# Substitutions in a minibinder against a Rieske domain-containing protein

The target was a Rieske domain-containing protein from Prevotellaceae.

Target sequence: MAVLLMATACSTDPEFSAWPCRFVYDNGLHLDQTLATATNSMSRGIFCHITESVRQGAKYLVFTNSDGLSSTQRETAAESESHYQLGLSNGIIVGYQTFNTTPNGGFIAYDAQCPNCVRNGNSLGSSKYIIQMDHKGMATCPTCKRQYMLNNRGIVVNGGKDDHKLEQYALVNCTGPTGVVSVFSRQ

Starting minibinder: MIEEKKEELKKLSHKEFFKEFEKYMVKMFLAGKLSSDEGYELMEANQEYIEKHNITLPPEYLD

The two are predicted to dock like this:
């Protein structure tokens, strides 16, 4: 029956999010240091939260990393016309995991929202669900207080057996701190 | 069609593959010359290459 496509029970990997994510950024052009720190494989364990904002008709990317830096970069016309999708309304978090080097050299991308609050709440994309990174590779939801290990594929530390890890995006590529960062959700 | 480009990329060394992939993705995707679907297709090809060749190092440290 047609449902066989759904019921193949083939190991469709539920570890990867289908939430919208489509992002390509050439940091060789922008030389943003907040992003560069998180995209340097020699400075593992530093993660960067990436969001987009609009001010007076211009689009900006806002970078905040777990090493305490923040920056804002105006999008070029080409970047603005590409219409970035940065997760489910609250951006994404990228970086190199400290010890986990596979796949992609350990480069990983998460949605910045607490997956458990989003699933249990009635409000998608609420800023109160944005996980807050510390300098030790942990991220905490300010609402439910769950803690996630950024350096271990977003596994929840203080959760129950049914709690979800961070939503992870499957299609990532990073060619260095002055290279290109690409993050796409698998559809 | 990007099929010819994908086959061209697969003939390169590992380091050259990622270098050319990033150039092509930026040049074509951000310039609006590739659809969103073609961008996803290229990202899938990149991921398949990584898995097929068991690449565990960042591209800048490949041969």
């Amino acid at each position: 029956m047609a449902v066989l496509l759904m019921a193949t029970a083939c190991s469709t990997d539920p570890e990867f999010s289908a939430w919208p994510c489509r992002f390509v950024y050439d940091n060789g052009l922008h030389l943003d240091q907040t992003l560069a720190t998180a995209t340097n494989s020699m400075s593992r364990g530093i993660f960067c939260h990436i969001t987009e904002s609009v001010r007076q008709g211009a689009k900006y990317l806002v970078f905040t990393n777990s090493d305490g830096l923040s920056s804002t970069q105006r999008e070029t016309a080409a970047e603005s016309e590409s219409h970035y999708q940065l997760g489910l309304s609250n951006g994404i978090i990228v970086g190199y995991q400290t010890f986990n080097t596979t796949p992609n050299g350990g480069f990983i991308a998460y949605d910045a929202q607490c997956p458990n609050c989003v699933r249990n709440g009635n409000s998608l994309g609420s800023s109160k669900y944005i996980i807050q990174m510390d300098h030790k590779g942990m991220a905490t939801c300010p609402t439910c207080k769950r803690q996630y290990m950024l350096n271990n594929r977003g596994i929840v530390v203080n959760g129950g057996k049914d709690d979800h890890k961070l939503e992870q995006y499957a299609l990532v590529n990073c060619t260095g701190p002055t290279g290109v960062v690409s993050v796409f959700s698998r559809q | 069609m990007i099929e010819e480009k994908k086959e061209e990329l697969k003939k390169l060394s590992h380091k050259e593959f990622f270098k050319e992939f990033e150039k092509y993705m930026v040049k074509m995707f951000l310039a609006g010359k590739l659809s969103s679907d073609e961008g996803y297709e290229l990202m899938e090809a990149n991921q398949e290459y990584i898995e097929k060749h068991n690449i565990t190092l960042p591209p800048e440290y490949l041969d």

All structures and binding effects described here were predicted by evaluating modelled interfaces, and none was measured.

## Round 1: Glu60Tyr

For binding to the target, Glu60Tyr was predicted to be neutral. Glu60, in the binder's C-terminal loop, had hydrogen-bonded to target Ser41. Tyrosine kept that link, bonded to the serine's backbone as well, and rested against target Thr175 and Gly176. The extra contacts brought no evident benefit, so the starting design remained the template, the best design so far and the basis for the next round.

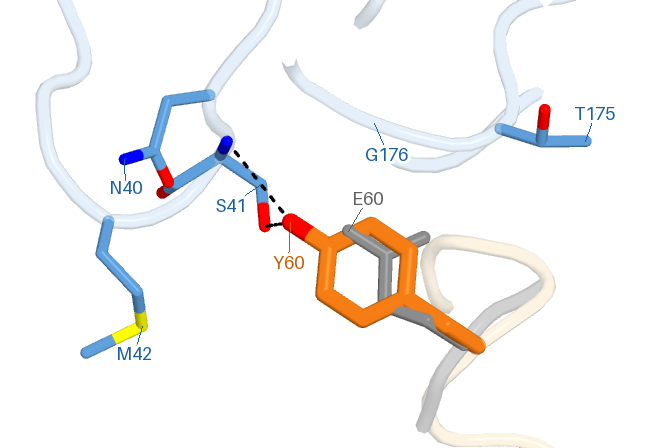
Glu60Tyr near target Ser41, Thr175 and Gly176, with the old side chain in gray, the new one in orange and target residues in blue. These views use one predicted model apiece and draw its polar contacts as dashes; a bond that most other predictions lack is treated as absent in the text.

## Round 2: Met25Asn

The Met25Asn variant was predicted to bind less avidly than the template. Met25, in the binder's second helix, had lain against Phe184 on a target strand. With asparagine, the binder could not be placed reliably. A short, polar amide is probably a poor substitute for a flexible, greasy chain beside an aromatic ring. Methionine stayed.

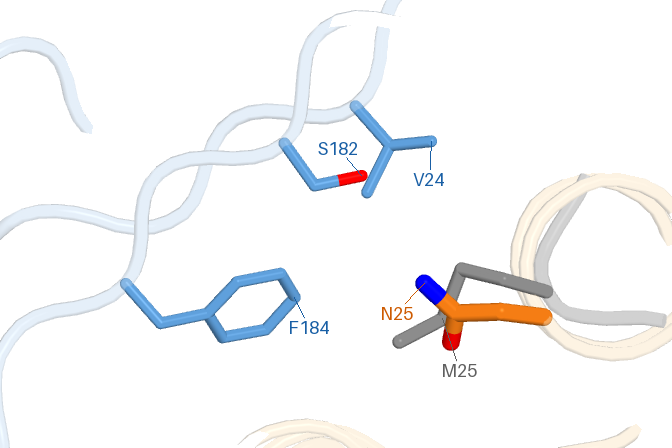
Met25Asn with target Val24, Ser182 and Phe184.

## Round 3: Pro58Ile

For Pro58Ile, the model expected binding to fall. Pro58, in the binder's terminal loop, had nestled against target Ser41, Tyr96 and Gly105, whereas the variant gave no dependable complex. Isoleucine is also nonpolar, but it lacks the ring that restricts proline's backbone, so loop shape may have mattered more than hydrophobicity. The substitution was dropped.

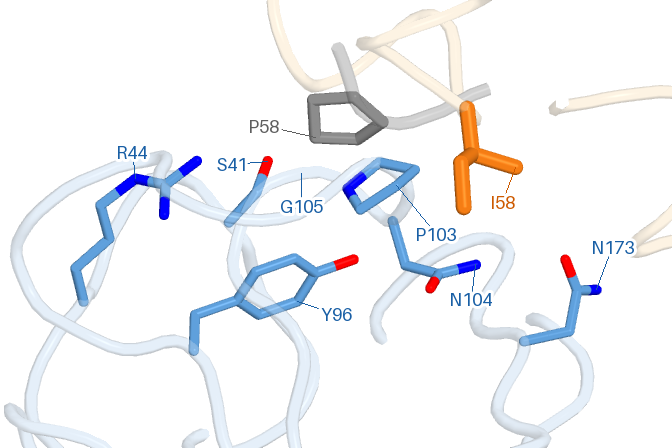
Pro58Ile among target residues including Ser41, Tyr96 and Gly105.

## Round 4: Phe21Asp and Ile50Met

With Phe21Asp and Ile50Met, the binder was predicted to hold the target less firmly. Phe21, in the binder's second helix, had only grazed target Asn173, and Ile50, in the third, had just reached target Pro103 and Asn104. The variant's placement was uncertain. Such light contacts explain little, although replacing an aromatic ring with a charge could have disturbed the binder's own packing. Neither substitution was kept.

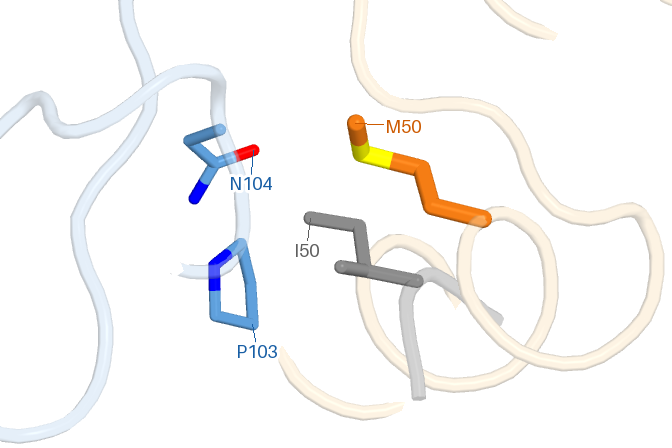
Ile50Met beside target Pro103 and Asn104.

## Round 5: Glu22Ser

The Glu22Ser variant, modelled in complex with the target, was seemingly a much stronger binder. From the binder's second helix, Glu22 had hydrogen-bonded to target Thr175 and leaned on it and Val180. Serine stayed against Val180 but bonded to target Asn173 instead, while binder Leu30 gained contact with target Glu79.

Because this substitution came alone, the gain could be assigned to it. A shorter polar side chain plausibly fitted better against the target strand and had less freedom to lose on binding. The variant became the template.

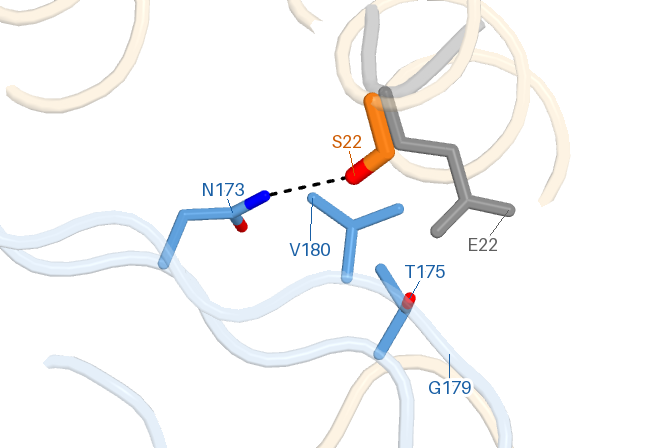
Glu22Ser with target Asn173, Thr175 and Val180.

## Round 6: Asp37Leu and Ile50Phe

The calculations indicated that Asp37Leu with Ile50Phe strongly disfavored complex formation. Both positions lay in the binder's third helix, where Asp37 had no persistent target partner and Ile50 only brushed target Pro103 and Asn104. No trustworthy arrangement emerged for the variant. A bulky ring might have crowded that target loop, or losing the aspartate might have unsettled the helix, but the contacts could not tell. Both were discarded.

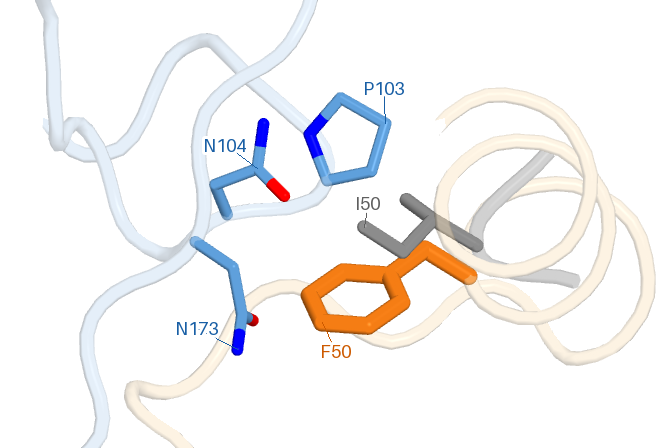
Ile50Phe near target Pro103, Asn104 and Asn173.

## Round 7: Phe18Tyr, Val26Tyr and Pro58Ile

For predicted binding, Phe18Tyr, Val26Tyr and Pro58Ile together were highly detrimental. In the binder's second helix, Phe18 had skimmed target Asn173 and Thr175, and Val26 had sat against target Asp26 and Val180. The model could not settle on a complex. Pro58Ile had already been unfavorable alone, and tyrosine may have been too large for the valine's place, though this round could not apportion the loss. The template was unchanged.

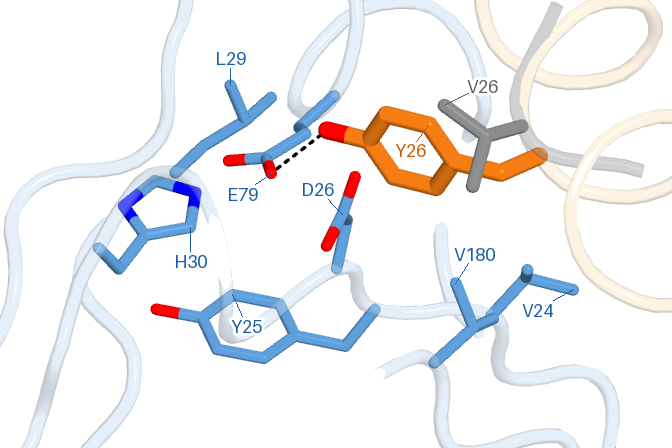
Val26Tyr among target residues including Val24, Asp26 and Val180.

## Round 8: Ser36Asp and Tyr40Arg

The variant with Ser36Asp and Tyr40Arg was predicted to bind more avidly than the template. Both sat in the binder's third helix. Ser36 had hydrogen-bonded to target Arg22, and aspartate turned this into a salt bridge, pairing opposite charges. Tyr40 had lain along target Phe184, Ser185 and Gln187, while arginine lay against Arg186 and Gln187. The salt bridge was an appealing explanation, but neither substitution was tested alone. Both entered the template.

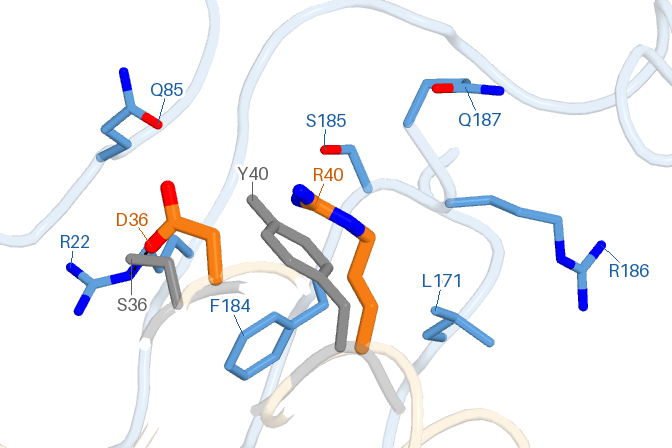
Ser36Asp and Tyr40Arg with target Arg22, Phe184, Ser185, Arg186 and Gln187.

## Round 9: Ser22Glu and Tyr61Phe

For Ser22Glu with Tyr61Phe, the model expected binding to fall. Restoring glutamate moved the hydrogen bond from target Asn173 back to Thr175. In the binder's terminal loop, phenylalanine touched target Met42 just as tyrosine had. Elsewhere, binder Phe21 lost contact with target Asn173, and binder Pro58 with target Tyr96. The result agreed with round 5, although removing the tyrosine hydroxyl could also have contributed. Ser22 and Tyr61 stayed.

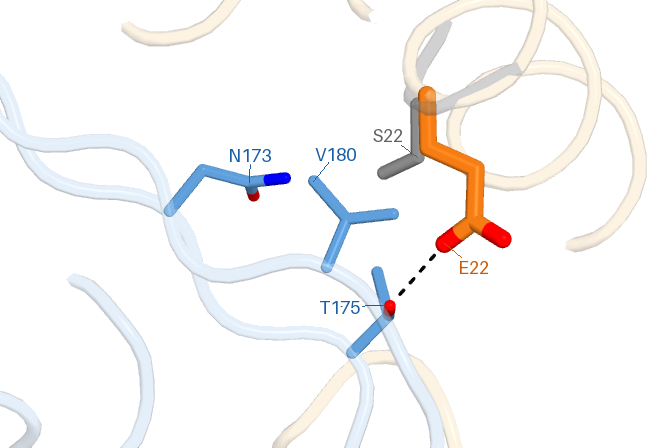
Ser22Glu with target Asn173, Thr175 and Val180.

## Round 10: Phe18Pro, Phe29Trp and Gln47Arg

With Phe18Pro, Phe29Trp and Gln47Arg, the binder was predicted to hold the target about as firmly. Binder position 18 remained at the fringe of the interface. Phe29, in the binder's second helix, had covered target Arg22, Val24, Ser82, Tyr84 and Phe184, and tryptophan retained all but Tyr84.

In the third helix, Gln47 had hydrogen-bonded to target Asn104. Arginine instead met target Phe16 and Leu171 and bonded to the Ala170 backbone, but it approached the similarly charged Arg186. Gains and losses may have cancelled, and the template stood.

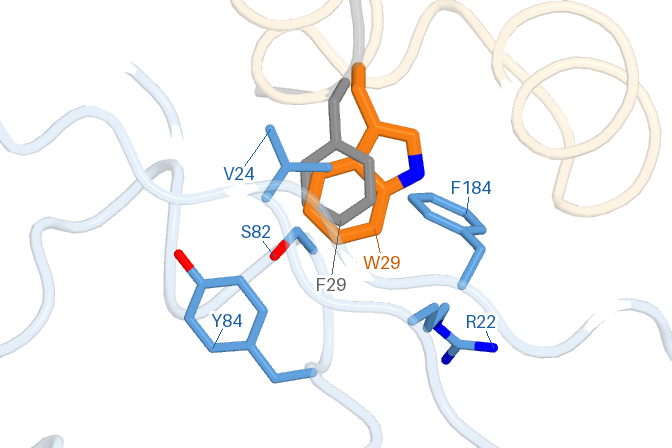
Phe29Trp with target Arg22, Val24, Ser82, Tyr84 and Phe184.

## Round 11: Met28Glu, Ala45Leu and Leu57Glu

Modelled with the target, the variant carrying Met28Glu, Ala45Leu and Leu57Glu was seemingly a stronger binder. Position 28 in the binder's second helix and position 45 in its third had no lasting target contact before or after, and loop position 57 still only grazed target Gly105. Binder Asn46, however, came to rest on target Asn173. The substituted residues' contacts did not explain the gain, which may have reflected changes within the binder. All three were carried forward.

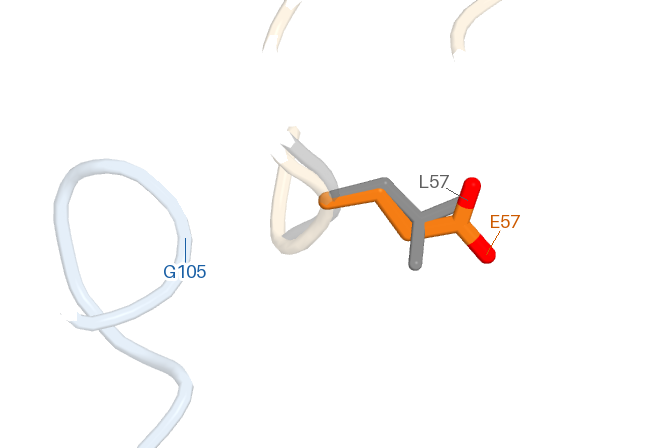
Leu57Glu near target Gly105.

## Round 12: Phe29Leu and Asn46Asp

The calculations indicated that Phe29Leu with Asn46Asp strongly disfavored complex formation. Leucine kept contact with target Val24 and Phe184 but no longer reached Arg22, Ser82 or Tyr84. Aspartate, in the binder's third helix, still touched target Asn173, yet binder Ser22 lost its hydrogen bond to that residue. New bonds from binder Arg40 and Gln47 to the target backbone did not compensate. Losing the broad ring or placing a charge beside Asn173 could each have been costly. Neither was adopted.

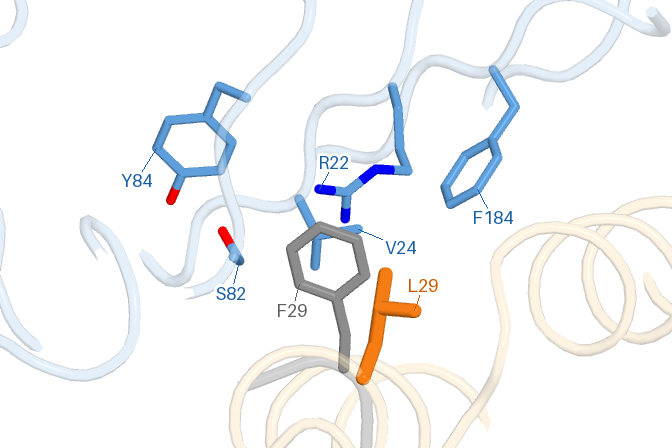
Phe29Leu with target Arg22, Val24, Ser82, Tyr84 and Phe184.

## Round 13: Phe29Gly, Leu30Val and Tyr61Phe

For binding to the target, Phe29Gly, Leu30Val and Tyr61Phe were together predicted to be highly detrimental. Glycine left only a faint contact with target Ser82 where the ring had been. Next door, valine retained leucine's contacts with Ala78 and Glu79 on a target helix and added target Val24. Binder position 61 still met target Met42. Glycine was the likeliest cause, since it removed nonpolar surface and tends to destabilize helices, but it was not isolated. The set was dropped.

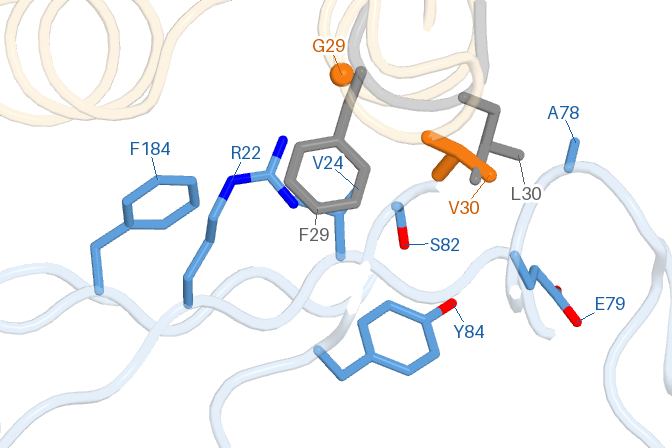
Phe29Gly and Leu30Val with target residues including Val24, Ala78, Glu79, Ser82 and Phe184.

## Round 14: Met43Lys

The Met43Lys variant was expected to bind far less avidly than the template. Met43, in the binder's third helix, had fitted against Leu171, Val172, Ser182 and Phe184 on the target's strands. With lysine, no convincing binding mode was found. The side chains are similarly long and flexible, but lysine would probably have had to bury a charge on a largely nonpolar patch. Methionine was retained.

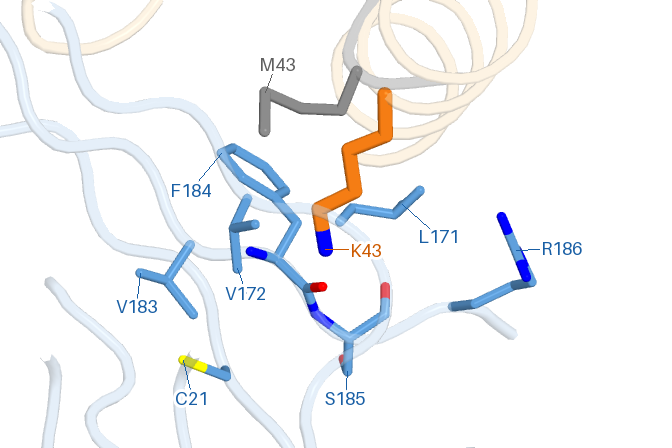
Met43Lys, overlaid on the template's pose, with target residues including Leu171, Val172 and Phe184.

## Round 15: Arg40Leu, Pro58Val and Tyr61His

For Arg40Leu, Pro58Val and Tyr61His, the model expected binding to fall. Leucine exchanged arginine's contact with target Arg186 for Phe184 while keeping Gln187. Histidine gave up tyrosine's contact with target Met42 and hydrogen-bonded to Ser41, and binder Asn46 slipped away from target Asn173. Valine touched the same target residues as proline, so any cost at position 58 may again have involved loop shape. No single cause could be identified, and none of these substitutions was kept.

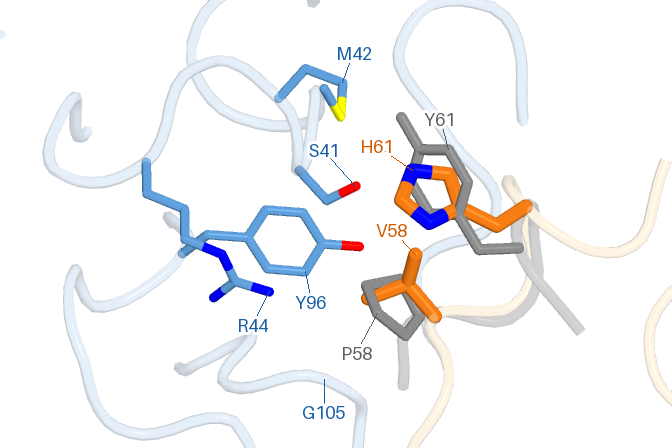
Pro58Val and Tyr61His with target Ser41, Met42, Tyr96 and Gly105.

## Round 16: Phe29His and Leu30Arg

With Phe29His and Leu30Arg, the binder was predicted to hold the target much less firmly. Histidine hydrogen-bonded to target Arg22 and, through its backbone, to Ser82. It still touched target Val24 and Tyr84 but lost Phe184. Arginine only skimmed target Ala78, Glu79 and nearby residues, where leucine had sat snugly. The new hydrogen bonds apparently could not repay the loss of nonpolar packing across the two positions. The template was retained.

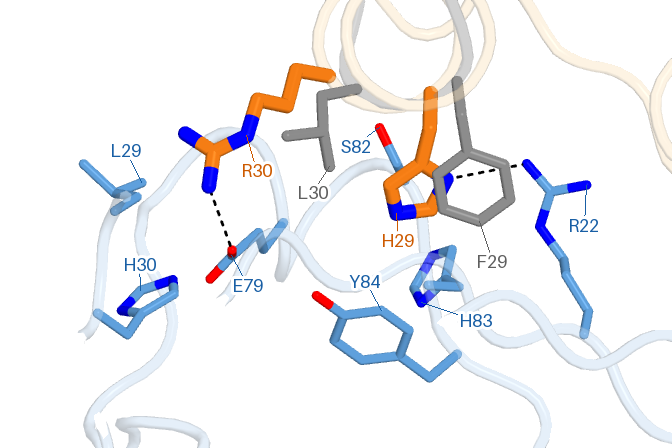
Phe29His and Leu30Arg with target residues including Arg22, Glu79, Ser82 and Tyr84.

## Round 17: Ser22Asp, Phe29Tyr and Glu60Gln

The variant with Ser22Asp, Phe29Tyr and Glu60Gln, modelled in complex with the target, was seemingly a stronger binder. Aspartate hydrogen-bonded to both target Asn173 and Thr175, combining the partners of serine and glutamate, and stayed against Val180. Glutamine preserved the bond to target Ser41. Binder Asn46 gained a hydrogen bond to target Asn173, although binder Arg40 drew near the positive charge of target Arg22.

Tyrosine rested on just target Val24 and Phe184, as leucine had in round 12, so a shorter contact list could not by itself explain that earlier loss. The richer bonding around Asn173 may have driven this gain, but no substitution was isolated. All three joined the template.

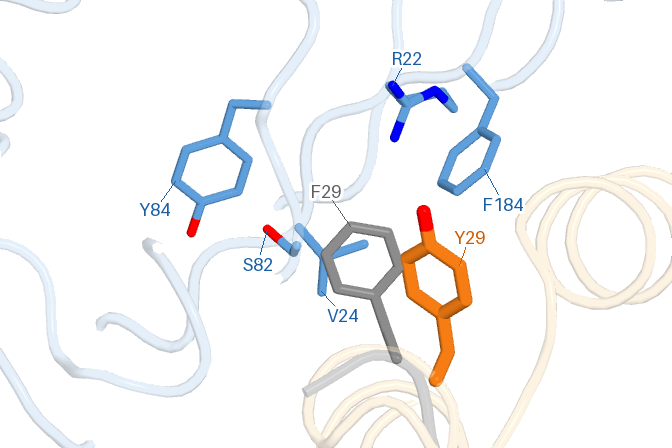
Phe29Tyr with target Arg22, Val24, Ser82, Tyr84 and Phe184.

## Round 18: Met25Phe

The calculations indicated that Met25Phe disfavored complex formation. Phenylalanine kept the contact with target Phe184 and added Val24. However, binder Asn46 lost its hydrogen bond to target Asn173, and binder Gln47 lost its bond to the target Val172 backbone. The rigid ring may have displaced the third helix. Together with round 2, this suggested that the position needed a side chain both nonpolar and pliable. Met25 stayed.

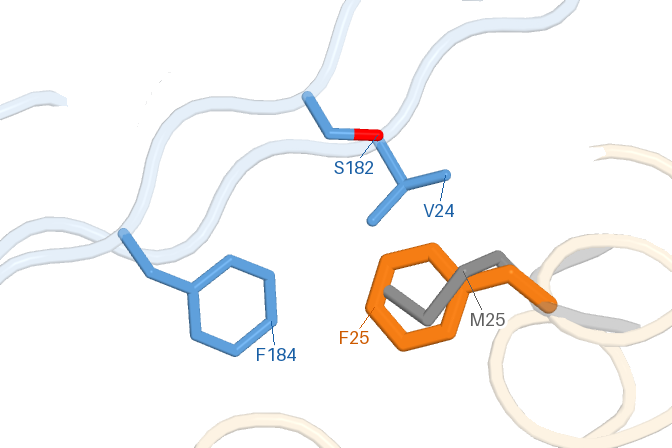
Met25Phe with target Val24, Ser182 and Phe184.

## The final design

The best design was the template from round 17, with a confidently modelled interface and much stronger predicted binding than the start. It differed from the starting sequence by Glu22Asp, Met28Glu, Phe29Tyr, Ser36Asp, Tyr40Arg, Ala45Leu, Leu57Glu and Glu60Gln.

Final sequence: MIEEKKEELKKLSHKEFFKEFDKYMVKEYLAGKLSDDEGRELMELNQEYIEKHNITEPPQYLD

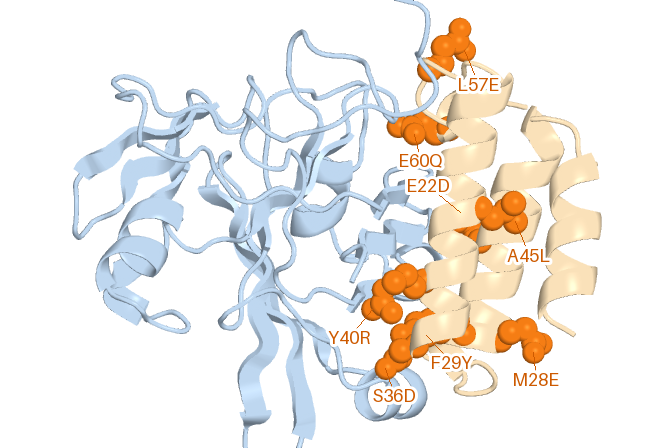
The final complex, with the target in pale blue, the binder in pale orange and side chains that differ from the start as orange spheres.

## What this target wants from a binder

The predictions favored nonpolar cover over the target strands bearing Val24, Leu171, Val172 and Phe184. Methionine suited binder positions 25 and 43, and a large aromatic ring suited position 29. Binder Val26 and Leu30 extended this surface, though neither was varied alone.

Around that core, the predictions favored a short polar residue, serine or aspartate, at binder position 22 to reach target Asn173. The best design also bonded to Asn173 through Asn46, paired Asp36 with target Arg22, and laid Arg40 along target Arg186, which formed a salt bridge with binder Glu44. In the binder's terminal loop, proline was preferred at position 58, while position 60 tolerated different hydrogen-bonding partners for target Ser41.

The clearest things to avoid, on these predictions, were lysine at binder position 43, asparagine or phenylalanine at 25, glutamate at 22 and isoleucine at 58. Smaller residues at 29 and replacements of Ile50 also fared poorly, though only in combination with other substitutions.